The target, a Rap1a/Tai family immunity protein from Desulfobulbus sp. (possibly one domain of it): MKFFIVALSLLMASMAHAAENREFHVKNAEGLVEICGVSKEDPQYEKAKAFCHGYLVGAYQYYNATVEEKDRFICSSNQNISLSEVTNSFVAWAKRHPEYMKDQAADTLFRYLGEKYPCGSGK

The starting design, a minibinder of 66 residues: MISRAELIDRVMVRLVLKHAKNAEDAIAIGVVLQLVASELKDDPNITEEELFEITEKKVKERLKNQ

Predicted complex (target, then binder):
């Protein structure tokens, strides 16, 4: 009984410690997908969600500011799509594409955005 | 009166234009801003300038250490 209680406490501490020590330095797409896919039950859920949304917005705003219209390949058309919807869809898509997980996170994110929100032939 | 989401977007654009030299900088700015906004979720009356100033201070520290 007491040994089981101690073992359970160590397991709980280990889970909480792993969540608090989760790397918010994104090395590749796998790292970003892990952060964006964190469960709502994780004690770091709100921080991980904020990181994920910030990553998406930061990368996209730089693309918006620097890519000339003729070179654009992402056309969102402003369909009132929430950051949570985009990031959840990105995580689901990424899990079906293990071949991209070692690629740079931003490159993989833009590959998803270009596939999901393609520019049509008519502007 | 603007929504909180629009307020955050205005701050984001201003910070990127002022401080981002590359995509990595813009990503860092986005992350810092969303973390600050999450920490201040209980302050419904924060102004655009207050959010900008708090975030800019943290952004300068983050970008200095890159």
């Amino acid at each position: 009984m007491k040994f089981f209680i101690v073992a359970l406490s160590l397991l709980m501490a280990s889970m909480a410690h792993a969540a608090e020590n989760r790397e918010f330095h994104v090395k590749n797409a796998e790292g970003l997908v892990e952060i964006c896919g964190v469960s709502k039950e994780d004690p770091q859920y709100e921080k991980a969600k904020a990181f994920c949304h910030g990553y998406l917005v930061g990368a996209y705003q730089y693309y918006n500011a620097t890519v000339e219209e003729k070179d654009r390949f992402i056309c969102s058309s402003n369909q009132n799509i929430s950051l949570s919807e985009v990031t959840n869809s990105f995580v689901a898509w990424a899990k079906r594409h293990p071949e991209y997980m070692k690629d740079q996170a931003a490159d993989t994110l833009f590959r998803y955005l270009g596939e999901k929100y393609p520019c049509g032939s008519g502007k | 009166m603007i929504s909180r989401a629009e307020l955050i977007d205005r701050v984001m654009v201003r910070l990127v234009l002022k401080h981002a030299k590359n995509a990595e900088d813009a990503i860092a700015i986005g992350v810092v801003l969303q973390l600050v906004a999450s920490e201040l979720k209980d302050d419904p009356n924060i102004t655009e300038e207050e959010l900008f100033e708090i975030t800019e201070k943290k952004v300068k520290e983050r970008l200095k250490n890159q």

The site was largely a helical stretch of the target running from Glu46 to Ala65. Along it, the small residues Ala50, Gly54, Gly58 and Ala59 lay among the aromatic rings of Phe51, His53, Tyr55 and Tyr62. The binder met this surface mainly with its second helix, with further contacts from its first. All structures and effects on binding described here came from prediction, and none was measured. Each design was made by a swap in the binder and compared with the template, meaning the best design up to that point.

The first swap was Q34Y. Gln34, in the binder's second helix, lay against target Ala50, His53 and Gly54. The design ranked far higher and became the template. Tyr34 kept those partners and also reached target Val57 and Leu83. A broad ring probably covered the flat surface over the alanine and glycine better than an amide did, while burying more nonpolar surface beyond it.

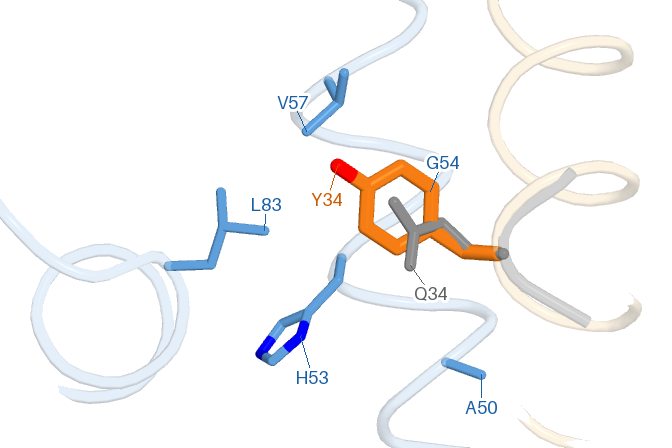
Q34Y beside target Ala50, His53, Gly54, Val57 and Leu83, with the old side chain gray, the new one orange and the target's residues blue. Here and below, any dashes link polar atoms that lie close in one sampled model; the text follows the consensus of the predictions, so the two can differ.

N22R changed the loop leading into the second helix, where Asn22 only grazed target Tyr62. The result was a poorer predicted binder, and the template stayed. Arg22 made a backbone hydrogen bond to Tyr62, so the new contact did not explain the loss. Asparagine often caps the start of a helix, and that role may have been given up.

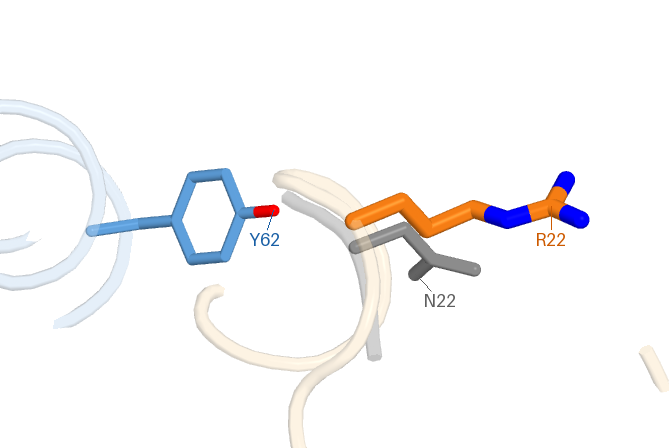
N22R near target Tyr62.

In the same loop, A20E replaced an alanine that had no consistent contact with the target. The ranking was essentially unchanged, and the swap was not kept. Glu20 rested against target Tyr62, but a contact at this presumably exposed edge seemed to be worth little.

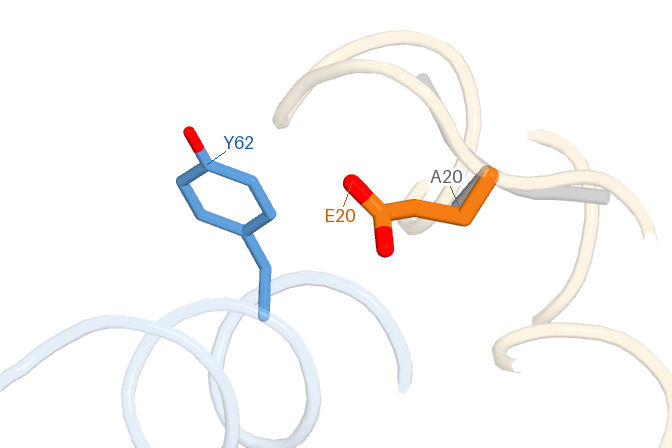
A20E near target Tyr62.

I27L exchanged one hydrophobic isomer for another in the second helix, where Ile27 sat against target Tyr55 and Ala59. This was computed to be strongly unfavorable and was dropped. The variant could not be placed reliably on the target, so its contacts were unknown. Leucine branches one carbon farther from the backbone than isoleucine, which suggested that shape mattered here as well as hydrophobicity.

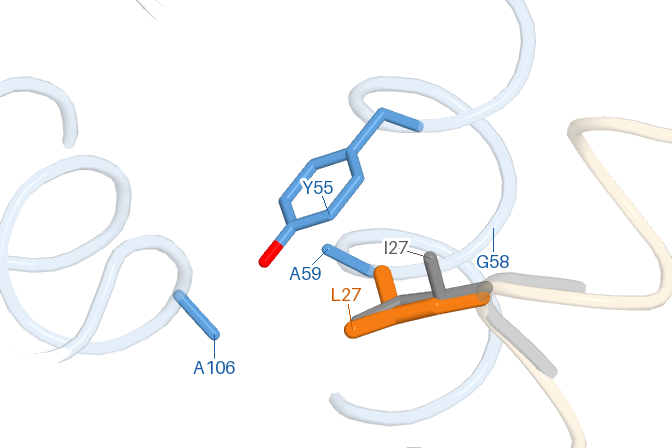
I27L among target Tyr55, Gly58, Ala59 and Ala106.

R62M lay in the binder's third helix, whose Arg62 had no regular partner on the target. The design ranked lower and was set aside. Met62 found no partner either, although binder Leu35 gained contact with target Phe51. These contacts offered no explanation, and the cost may have arisen within the binder itself.

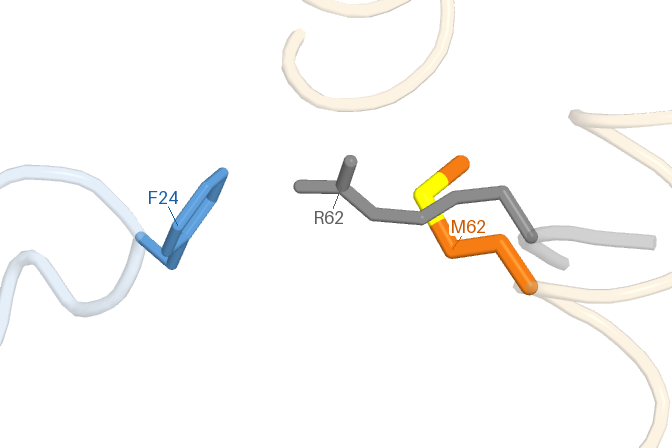
R62M with target Phe24.

Back in the loop, K21N replaced a lysine that just brushed target Tyr62. Predicted binding stayed about level, so the template retained Lys21. Asn21 touched the tyrosine just as lightly, suggesting that the lysine's length and charge contributed little.

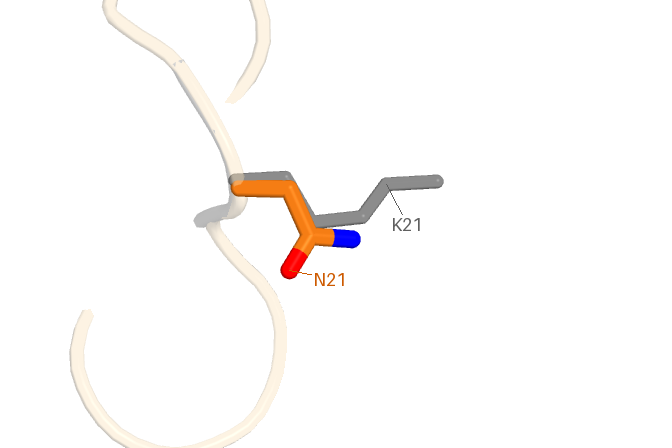
K21N, with no target residue close enough to be drawn.

M12K put a charge into the first helix, where Met12 lay across target Val57, Gly58 and Gln61. A large predicted loss followed, and methionine was retained. No dependable binding geometry emerged. Lysine is also long and flexible, but its charged tip would probably have been costly to shield from water on this mostly nonpolar patch.

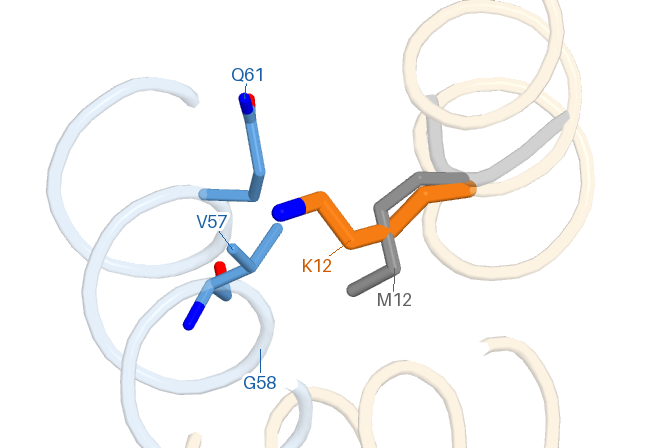
M12K laid onto the template's pose, beside target Val57, Gly58 and Gln61.

I27R returned to the binder isoleucine that met target Tyr55 and Ala59. The design was a much poorer predicted binder and was discarded. As with leucine, its position on the target was uncertain. Arginine added both length and charge, and the two results together pointed to a snug nonpolar space suited to isoleucine's outline.

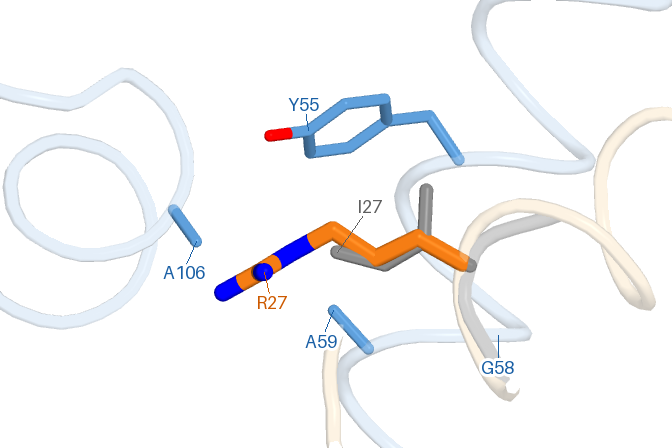
I27R laid onto the template's pose, among target Tyr55, Gly58, Ala59 and Ala106.

Farther along the second helix came S38L, at a serine that scarcely reached target Glu46 and Ala50. The swap was computed to be favorable and joined Tyr34 in the template. Leu38 made fuller contact with both residues, probably covering the alanine's methyl group and the nonpolar stem of the glutamate. Elsewhere, binder Val16 met target Gln61 and binder Lys21 made a backbone hydrogen bond to target Tyr62, while binder Leu35 loosened its contact with target Lys47. The benefit may therefore have included small adjustments along the interface.

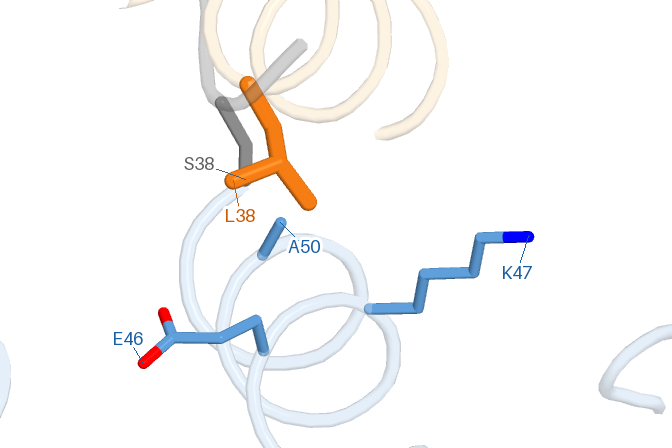
S38L beside target Glu46, Lys47 and Ala50.

N22R was then tried on this template, in which Asn22 still only skimmed target Tyr62. It ranked lower here too and was not adopted. This time Arg22 made only a glancing contact with the tyrosine, and binder Val16 lost its contact with target Gln61. A loss in both settings, with or without the hydrogen bond, fitted the idea that asparagine supported the binder's local structure.

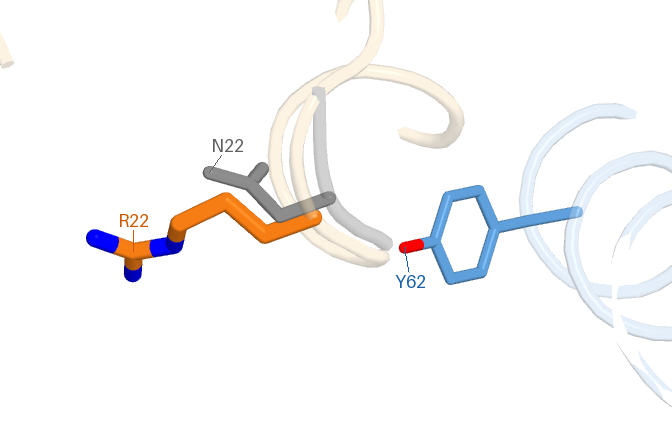
N22R near target Tyr62, in the template carrying Leu38.

G30L introduced a side chain in the middle of the second helix, where Gly30 lightly touched target Gly54 and Gly58. The predicted loss was large, and glycine stayed. The prediction settled on no trustworthy arrangement of the complex. Glycines facing each other let helices approach very closely, so the sparse contact probably reflected a lack of side chains more than any room to spare.

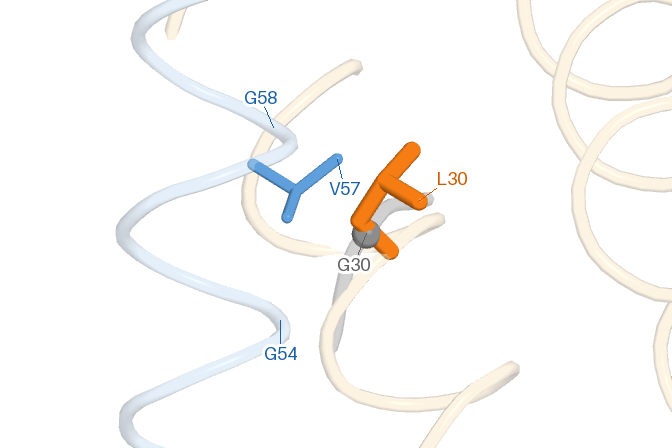
G30L opposite target Gly54, Val57 and Gly58.

M12F offered an aromatic ring in place of the binder methionine spanning target Val57, Gly58 and Gln61. This design ranked far lower and was not carried forward. Phe12 reached the same residues, and binder Leu35 regained target Lys47. However, binder Val16 lost target Gln61, and both the contact of binder Ala20 and the backbone hydrogen bond of binder Lys21 with target Tyr62 disappeared. The rigid ring may have propped this end of the binder away from a surface that methionine could follow.

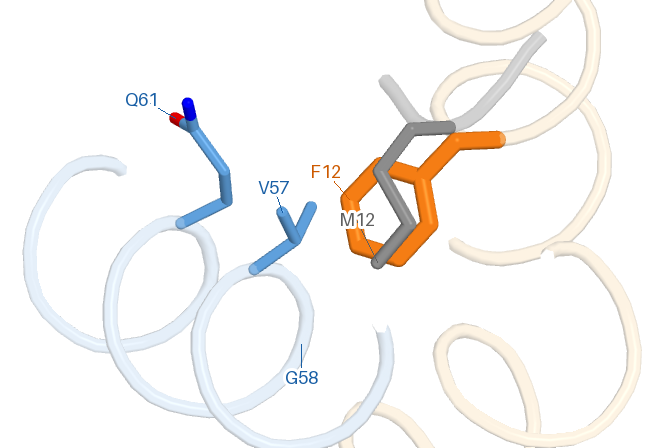
M12F beside target Val57, Gly58 and Gln61.

With G30Y, a tyrosine took the place of the binder glycine facing target Gly54 and Gly58. It was computed to be highly unfavorable, leaving the template as it was. The variant had no well-defined placement. The side chain that had helped one turn away, at position 34, was presumably too bulky where the helices ran so close.

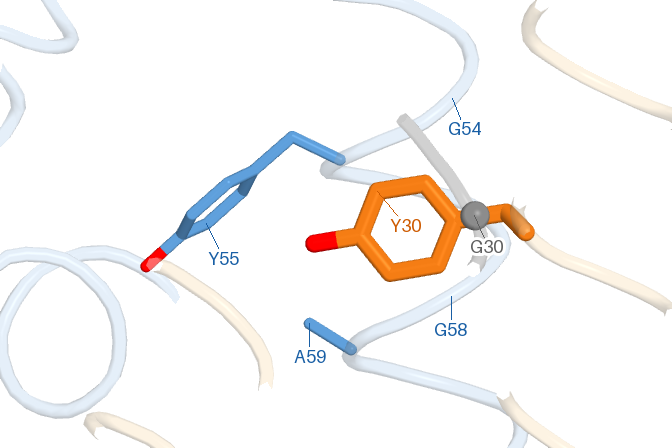
G30Y opposite target Gly54, Tyr55, Gly58 and Ala59.

L35Y altered a second-helix leucine that by now had only slight contact with target Lys47, Ala50 and Phe51. The design was a better predicted binder and became the template. Tyr35 lay firmly against all of them, although binder Val16 lost its contact with target Gln61. The longer ring probably bridged a gap, meeting the phenylalanine and the hydrocarbon portion of the lysine.

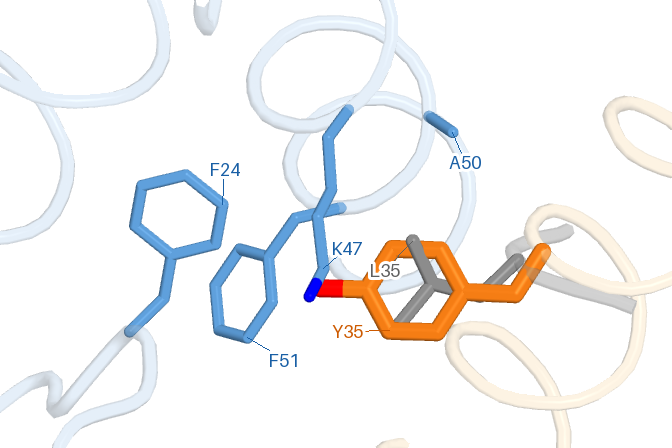
L35Y with target Phe24, Lys47, Ala50 and Phe51.

A26V added two methyl groups early in the second helix, where Ala26 rested on target Tyr62. The design fell far below the template in rank and was dropped. Val26 touched target Gly58 as well as Tyr62, but the binder shifted, separating its Met12 from Gly58 and its Ala20 from Tyr62. Even this modest enlargement seemed to act as a wedge.

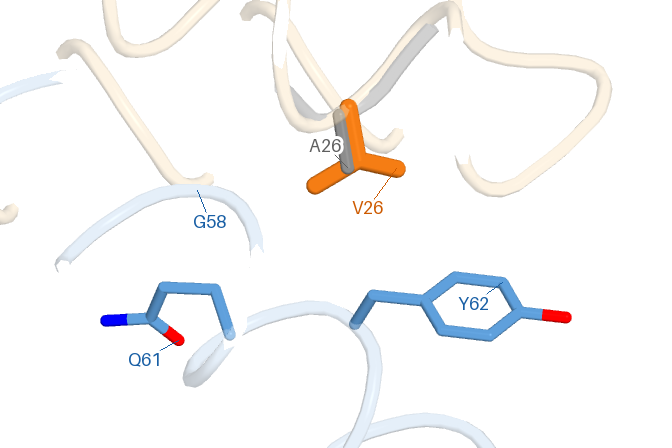
A26V beside target Gly58, Gln61 and Tyr62.

D9N removed the charge from a first-helix aspartate that was hydrogen bonded to target Gln61. The swap was computed to be roughly neutral, and Asp9 remained. Asn9 preserved the hydrogen bond. Since the glutamine partner was uncharged, a polar group of similar reach apparently sufficed.

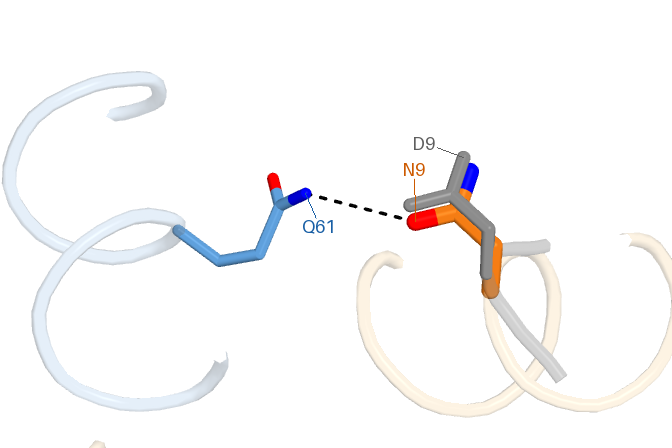
D9N beside target Gln61.

M12Q placed a neutral amide where binder Met12 covered target Val57, Gly58 and Gln61. The outcome was a predicted loss, milder than with lysine or phenylalanine, and the template was unchanged. Gln12 held on to Val57 and Gln61 but lost Gly58. Taken together, the swaps suggested that this position needed both flexibility and nonpolar character, with glutamine supplying only the first.

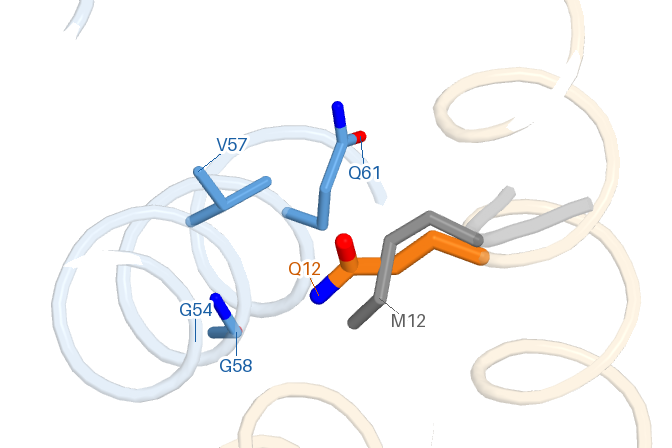
M12Q beside target Gly54, Val57, Gly58 and Gln61.

G30T tried a smaller side chain at the binder glycine opposite target Gly54 and Gly58. This too gave a much poorer predicted binder, and it was not kept. Thr30 pressed against target Gly54, Val57 and Gly58, and binder Val31 gained Gly54. Yet the binder moved, losing the contacts of its Met12 with target Gly58 and its Ala20 with target Tyr62. As with leucine and tyrosine, the likely problem was that the side chain prevented the original close approach.

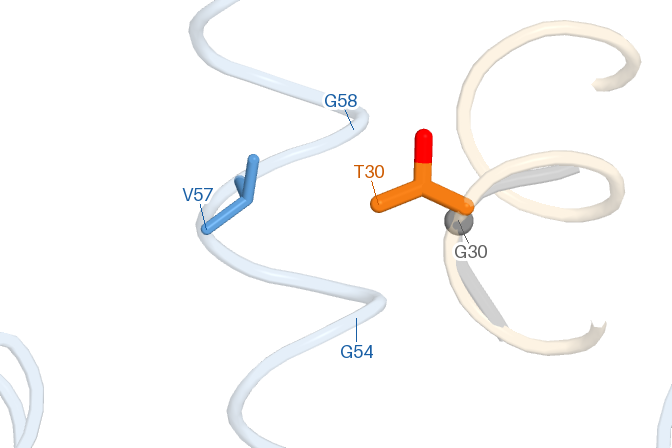
G30T opposite target Gly54, Val57 and Gly58, with the template binder laid onto the new pose.

A23S added a hydroxyl near the start of the second helix, where Ala23 lay against target Tyr62. The swap brought a large predicted loss and was not retained. Ser23 still touched the tyrosine, so the contacts did not account for the drop. A hydroxyl may have been costly to bury against the ring, and serine also generally favors helices less than alanine does.

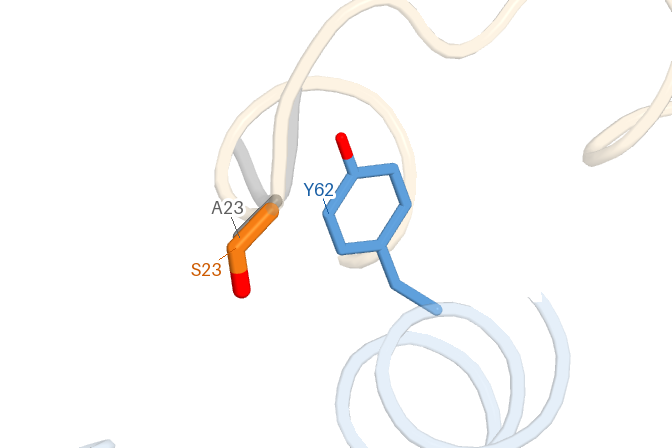
A23S beside target Tyr62.

The best design overall carried Q34Y/L35Y/S38L. It ranked far higher than the starting design, and its interface was predicted with confidence.

Its sequence: MISRAELIDRVMVRLVLKHAKNAEDAIAIGVVLYYVALELKDDPNITEEELFEITEKKVKERLKNQ

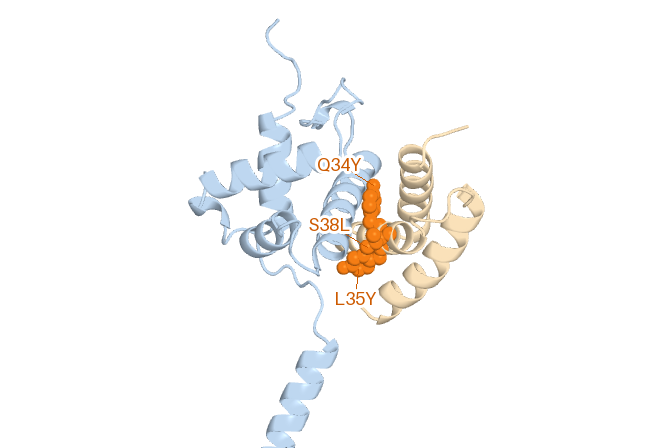
The whole final complex, with the target pale blue, the binder pale orange and the side chains that differ from the start shown as orange spheres.

The predictions favored a binder helix that lay very close to the target's glycines and carried larger side chains farther along. Those larger residues were Tyr34 over target Ala50, His53, Gly54, Val57 and Leu83, Tyr35 against target Lys47, Ala50 and Phe51, and Leu38 against target Glu46 and Ala50. At the close-fitting end, they favored Gly30 opposite target Gly54 and Gly58, Ala23 and Ala26 against target Tyr62, and Ile27 against target Tyr55 and Ala59. Binder Val31 also met target Phe51 and Tyr55, and binder Val16 met target Tyr62, but neither was varied.

In the first helix, the predictions preferred a flexible, nonpolar methionine at position 12, while either aspartate or asparagine at position 9 could hydrogen bond to target Gln61. Loop positions 20 and 21 tolerated the polar swaps tried, whereas binder Asn22 and Arg62 were better left alone despite having little or no contact. The changes computed to be worth avoiding were added bulk at positions 26 and 30, a hydroxyl at 23, a different shape or a charge at 27, and a charged, polar or rigid side chain at 12.